# Side-chain changes in a minibinder against an archaeal DUF429 protein

The target was a DUF429 domain-containing protein from Archaea.

Target sequence: MAGVETRPSGMAVLDEELRVRTWVRFLDAEILADVDELRPVAVGIDAPLGLPRGRASLETRGPPHFRICDNELRRRGIRFFPITIGAMRKLTARGIRLAEEIRRRNIPVYETFPGGVQDLLGLPRKHHSLKGLVKGLRKLGVKNLPPKISADEADAVTCAYAVYLWWRGLCEEVGVPDEGVMILPKRRP

Starting binder sequence: LREEVARAAREVVAERGATVTALDLYEMGSPDPWMAVMEDNNGRRWVAFLRFDRDRGRWIVEELKSD

Predicted structure:
């Protein structure tokens, strides 16, 4: 079991017993080599993996700003940055390319949004309390978390945890494949 | 209601020296009722999250991001 995050790339892999390893990569080729070595059952990427229907480019101004999965986040009151704004444009392009390469290796790839996962699991986001986030991840059962990890690494662990939940059948899939399918923890009763 | 929210979002962009030339409002679920997606006179793109400040009796921009 493993999860993968984009640039500045915090990486995390979780096993079936929630033991984690984290590291950092800068180049896509390094990430793909890790995927080749690890052969994970699925990869979560912290980036949009497609464009809104009706859009050929993120550089064009105006709507549409939202994919189906983004509208669902909006309806749930989960803050996110529209895919057309700022650094999200380059992140999306990179995410699409990485997802394509990983899928060529016959490994499923899902969009993971660590902020959304943290909100739904009742964990603080990194900018609010990194210490609280790490404590929350330990309470969820994640083992081997180093005492001092970076915010990017903590988000990578969150994404790997989302893939773990997916593997356990505990995620819902939101969106459509041509726009990117985001996995989110199922709502508790 | 929408006009008050839009005005608050435009004012925050104006405080940063730009004029909003396009603004779309989107309702959010609780707890942040509104997201404003904006463009300014220099082609910069902005997003704002707005909530009602009960202590001050007005809409405020709680988070703002730009190009």
């Amino acid at each position: 079991m493993a999860g993968v995050e984009t640039r500045p790339s915090g990486m995390a892999v979780l096993d079936e017993e929630l033991r984690v390893r984290t590291w950092v990569r800068f180049l896509d080729a390094e990430i793909l080599a890790d995927v080749d070595e690890l052969r994970p059952v699925a990869v979560g990427i912290d980036a949009p993996l497609g464009l809104p229907r009706g859009r050929a480019s993120l550089e064009t101004r105006g709507p549409p700003h939202f994919r189906i999965c983004d509208n669902e986040l909006r309806r749930r009151g989960i803050r996110f940055f529209p895919i057309t704004i700022g650094a999200m444009r380059k992140l999306t392009a990179r995410g699409i390319r990485l997802a394509e390469e990983i899928r060529r290796r016959n490994i499923p790839v899902y969009e993971t949004f660590p902020g959304g996962v943290q909100d739904l699991l009742g964990l603080p986001r990194k900018h609010h309390s990194l210490k609280g986030l790490v404590k929350g991840l330990r309470k969820l059962g994640v083992k081997n978390l180093p005492p001092k990890i970076s915010a990017d690494e903590a988000d990578a662990v969150t994404c790997a945890y989302a893939v773990y939940l997916w593997w356990r059948g505990l995620c819902e899939e939101v969106g459509v494949p041509d726009e990117g399918v985001m996995i989110l923890p199922k709502r508790r009763p | 209601l929408r006009e008050e929210v839009a005005r608050a979002a435009r004012e925050v962009v104006a405080e940063r020296g730009a004029t909003v030339t396009a603004l779309d409002l989107y309702e959010m679920g609780s707890p942040d009722p509104w997201m404003a997606v904006m463009e300014d006179n220099n082609g910069r793109r902005w997003v704002a999250f707005l909530r009602f400040d009960r202590d001050r009796g007005r809409w405020i921009v709680e988070e703002l991001k730009s190009d």

All structures were computed, and every statement about binding is a prediction drawn from the modeled interface, not a measurement.

## 1. D24->E

The first candidate changed D24, in the binder's first strand, which only grazed target P63 and H65. Relative to the starting design, which served as the baseline, D24->E was predicted to leave binding about the same. The longer side chain rested on P63 and hydrogen-bonded to H65, but that bond may have done little more than replace one to water. The change was not kept.

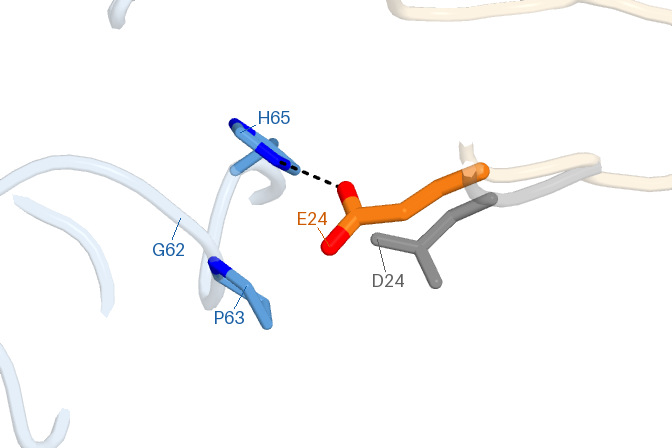
D24->E beside target G62, P63 and H65, with the old side chain in gray, the new one in orange and target residues in blue. These views use one predicted model apiece and draw its polar contacts as dashes; the text counts only contacts that most of the models share.

## 2. M28->D/G43->Q/R45->K

Binder M28, in a loop, lay against target R74 and G77. In the third strand, G43 made a backbone hydrogen bond to target R61, while R45 hydrogen-bonded to the backbone of target L58, E59 and T84 and leaned on R61 and I85, close to several target arginines.

Together, M28->D/G43->Q/R45->K were predicted to weaken binding, and the baseline stood. The complex could not be modeled reliably, so the new contacts were unknown and no single change could be blamed.

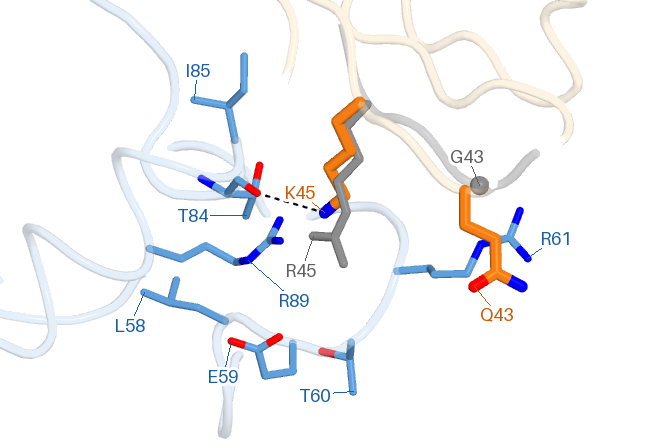
R45->K and G43->Q with target L58, E59, T60, R61, T84, I85 and R89.

## 3. E39->N/R45->K/F49->Q

This candidate combined the same lysine at binder position 45 with changes to E39, which lay against target R61 from the second strand, and F49, which covered target R79 and F81 from the third.

Predicted binding weakened sharply, and the candidate was dropped. Again no dependable placement emerged. Losing an aromatic ring, an acid beside an arginine or the hydrogen bonds of R45 could each have contributed.

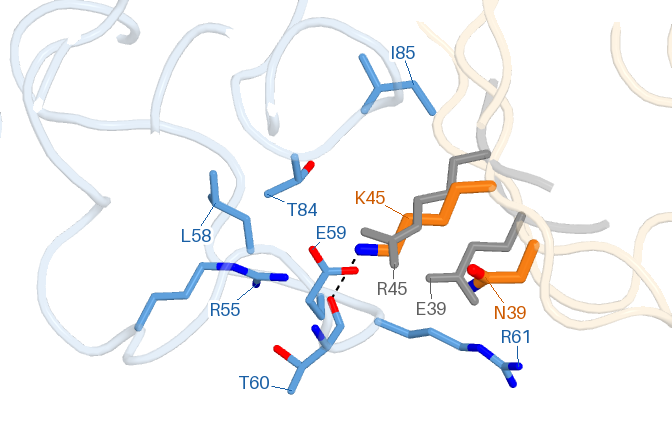
R45->K and E39->N with target R55, L58, E59, T60, R61, T84 and I85.

## 4. F49->K

Here the binder ring that lay on target R79 and F81 was replaced alone. F49->K was predicted to weaken binding and was not adopted. The model gave no trustworthy geometry, but lysine plausibly suited the site poorly, since it offered no flat face to F81 and brought positive charge toward R79.

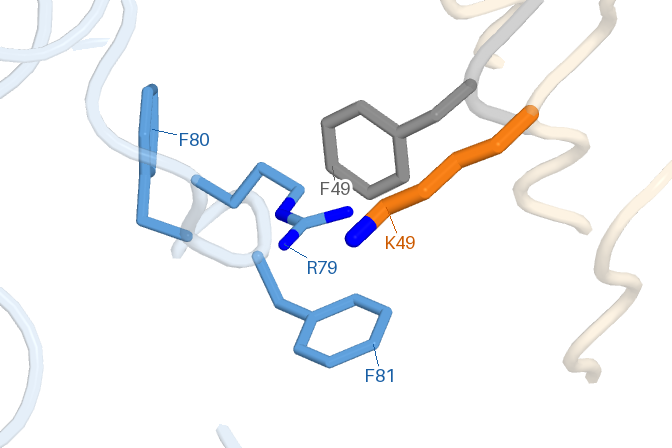
F49->K near target R79, F80 and F81.

## 5. E27->K

Binder E27, at the end of the first strand, made a backbone hydrogen bond to target R74. Reversing its charge had little effect on predicted binding, and the baseline was retained.

K27 only brushed R74. The backbone bond from binder G29 to R74 and the salt bridge from binder D32 to target R79 disappeared, while binder E62 settled against R79. This edge of the interface apparently tolerated some rearrangement.

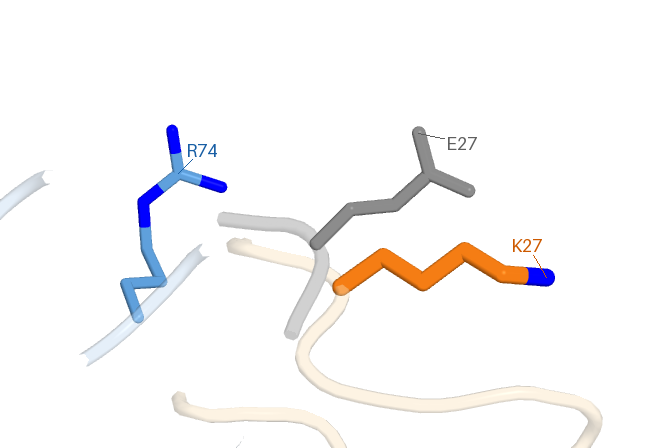
E27->K beside target R74.

## 6. R45->I

This change put a branched hydrocarbon in place of binder R45, which bonded to the backbone of target L58, E59 and T84 and touched R61 and I85. Binding was predicted to remain essentially unchanged, so arginine stayed.

I45 kept only the contact with I85. Binder K65 also reached I85, whereas binder E39 and E63 stopped packing on target R61 and F81, respectively. The lost hydrogen bonds may have been offset by removing a positive charge from the vicinity of target R55, R61 and R89.

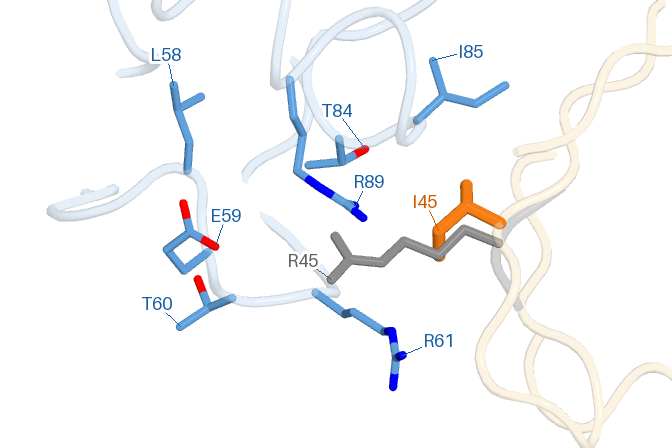
R45->I with target L58, E59, T60, R61, T84, I85 and R89.

## 7. V37->I

Binder V37, in the second strand, rested on target H65. The addition of one carbon in V37->I was predicted to strengthen binding, and this candidate became the baseline.

I37 still touched H65 and now also reached target F66 and P82. It probably filled a small gap among these rings while preserving the β-branched shape that suits a strand.

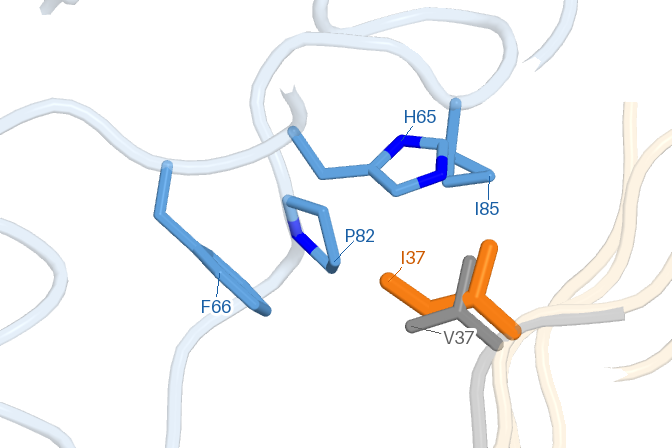
V37->I among target H65, F66, P82 and I85.

## 8. F49->L/E62->K/K65->R

All of these binder residues faced the same stretch of target loop. F49 lay on R79 and F81, and in the fourth strand E62 formed a salt bridge with R79 while K65 leaned on F81. The combination was predicted to weaken binding and was set aside.

L49 and R65 preserved their predecessors' contacts, but K62 had no stable partner. Contact with target F80 also passed from binder M35 to M28. Replacing an acid with a base near R79 was a likely cost, although the smaller side chain at position 49 or the arginine at 65 could have shared responsibility.

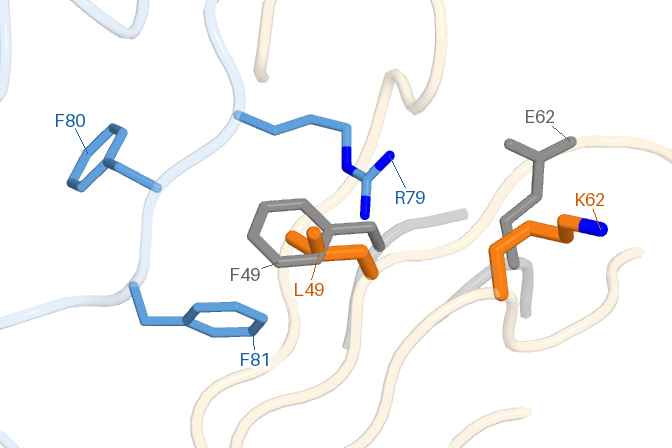
F49->L and E62->K near target R79, F80 and F81.

## 9. D24->F

In the baseline, binder D24 made only glancing contact with target P63. With phenylalanine in its place, the model predicted stronger binding, and D24->F was carried forward alongside I37.

The ring spread over target G62, P63 and H65, and binder Y26 gained a hydrogen bond to H65. Since glutamate had reached this surface without a predicted benefit, broad nonpolar coverage seemed to matter more than length alone.

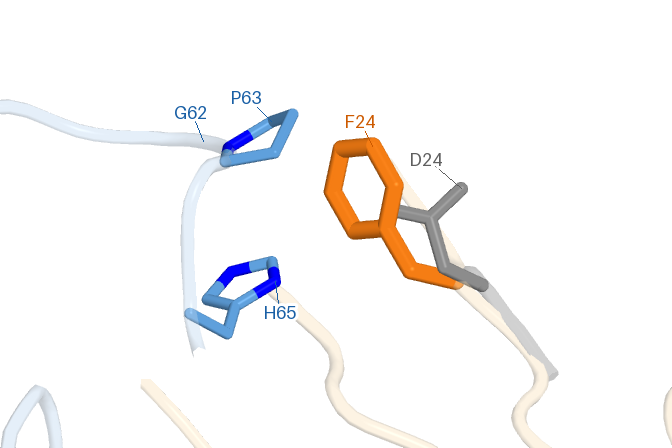
D24->F beside target G62, P63 and H65.

## 10. E3->P/P33->H/R44->K

This candidate altered binder E3 in the first helix, P33 in the second strand and R44 in the third. None had a persistent contact with the target. The set was predicted to strengthen binding greatly and entered the baseline as a whole.

P3 and H33 remained out of contact, and K44 just grazed target R61. Elsewhere, binder M28 gained contact with target F80, and a salt bridge to target R79 appeared from binder E62 as the one from D32 vanished. These modest shifts did not explain so large a gain. An effect on the binder's own conformation was possible, but no individual change could be credited.

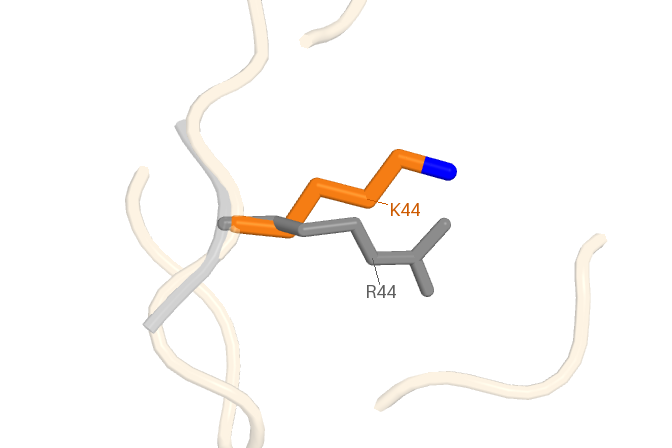
R44->K, with no target residue close enough to be drawn.

## 11. F49->A

Binder F49, still lying on target R79 and F81, was cut back to a methyl group. Weaker binding was predicted, and phenylalanine was retained.

A49 scarcely reached R79 and lost F81 altogether. A new hydrogen bond from binder R45 to the backbone of target T60 did not make up the difference. Because alanine introduced no charge, this result and the earlier lysine candidate suggested that the bulky nonpolar ring itself mattered.

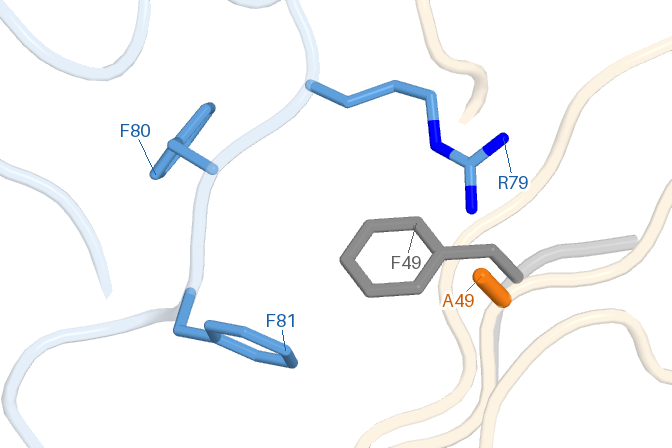
F49->A near target R79, F80 and F81.

## 12. E27->P

Proline replaced binder E27, whose backbone hydrogen-bonded to target R74. The prediction showed no appreciable shift in binding, and the baseline held.

The bond survived, presumably through the carbonyl oxygen that proline retains, although binder M28 lost contact with target F80. With lysine also tolerated, the side chain at position 27 appeared to contribute little.

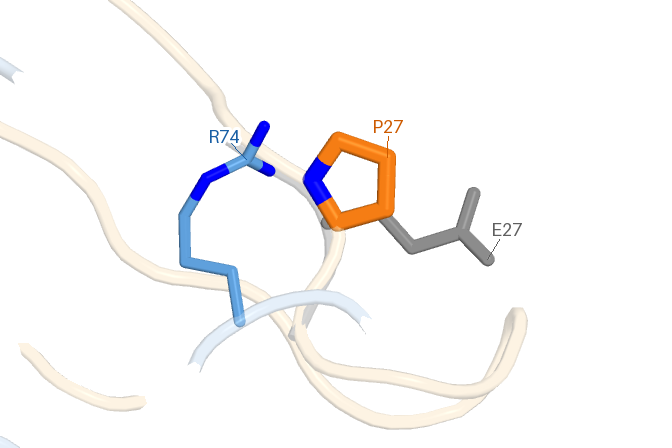
E27->P beside target R74.

## 13. E39->A

By this stage, binder E39 both lay against target R61 and hydrogen-bonded to the backbone of target G62. Shortening it to alanine was predicted to weaken binding, so the change was discarded.

A39 made only faint contact with R61 and none with G62. Binder V47 also lost target F81, while R45 gained a bond to the target T60 backbone. Glutamate probably supplied the reach and hydrogen-bond acceptor needed at this loop, with a charge that suited the nearby arginine.

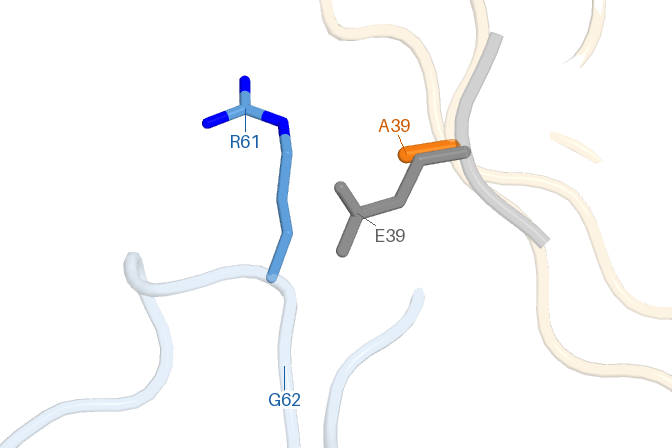
E39->A near target R61 and G62.

## 14. M28->I

Binder M28 now rested on target R74 and F80. Isoleucine was predicted neither to strengthen nor to weaken binding noticeably, and methionine stayed. I28 kept R74 and touched target G77 instead of F80, suggesting that this loop position could accommodate different nonpolar shapes.

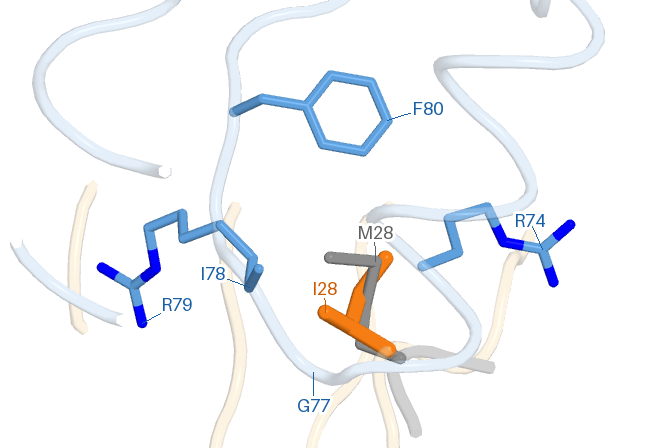
M28->I with target R74, G77, I78, R79 and F80.

## 15. D67->V

D67, the binder's C-terminal residue, hydrogen-bonded to the backbone of target G86 and formed a salt bridge with target R89. D67->V was predicted to weaken binding severely and was not kept.

Valine merely rested on G86, with both polar interactions gone. Farther away, binder Y26 stopped packing on target H65, binder R45 stopped packing on target E59, and binder M28 moved from target F80 to R79. The aspartate probably anchored this end of the interface in a way that a nonpolar side chain could not.

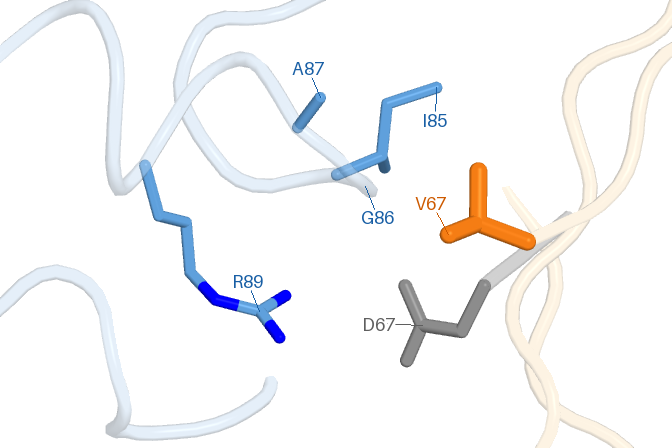
D67->V near target I85, G86, A87 and R89.

## Final design and target preferences

The best design was candidate 10, which carried E3->P/D24->F/P33->H/V37->I/R44->K. Its interface was modeled with confidence, and it was predicted to bind far more strongly than the starting design.

Final binder sequence: LRPEVARAAREVVAERGATVTALFLYEMGSPDHWMAIMEDNNGKRWVAFLRFDRDRGRWIVEELKSD

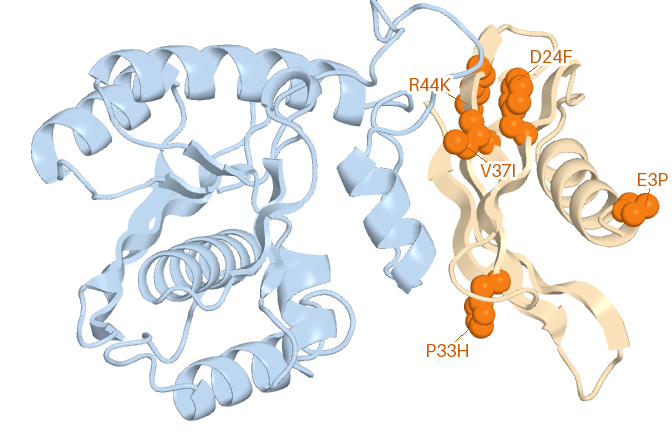
The final complex, with the target in pale blue, the binder in pale orange and side chains that differ from the start as orange spheres.

The predictions favored a binder sheet that laid nonpolar side chains over the target's loops: an aromatic ring at position 24 on target G62, P63 and H65, isoleucine at 37 against H65, F66 and P82, and phenylalanine at 49 on R79 and F81. Binder Y26, M35 and V47 extended this surface but were never varied.

Around it, the predictions favored acids near the target's arginines, most clearly binder D67 at G86 and R89, followed by E39 at R61 and G62. Binder E62 and E63 paired with target R79, though neither was tested alone. Positions 27, 28 and 45 tolerated the single changes tried, while P3, H33 and K44 were supported only as a set. The changes to avoid, on these predictions, were small or positively charged side chains at position 49, loss of the acid at 39 or 67 and, less certainly, a positive charge at 62.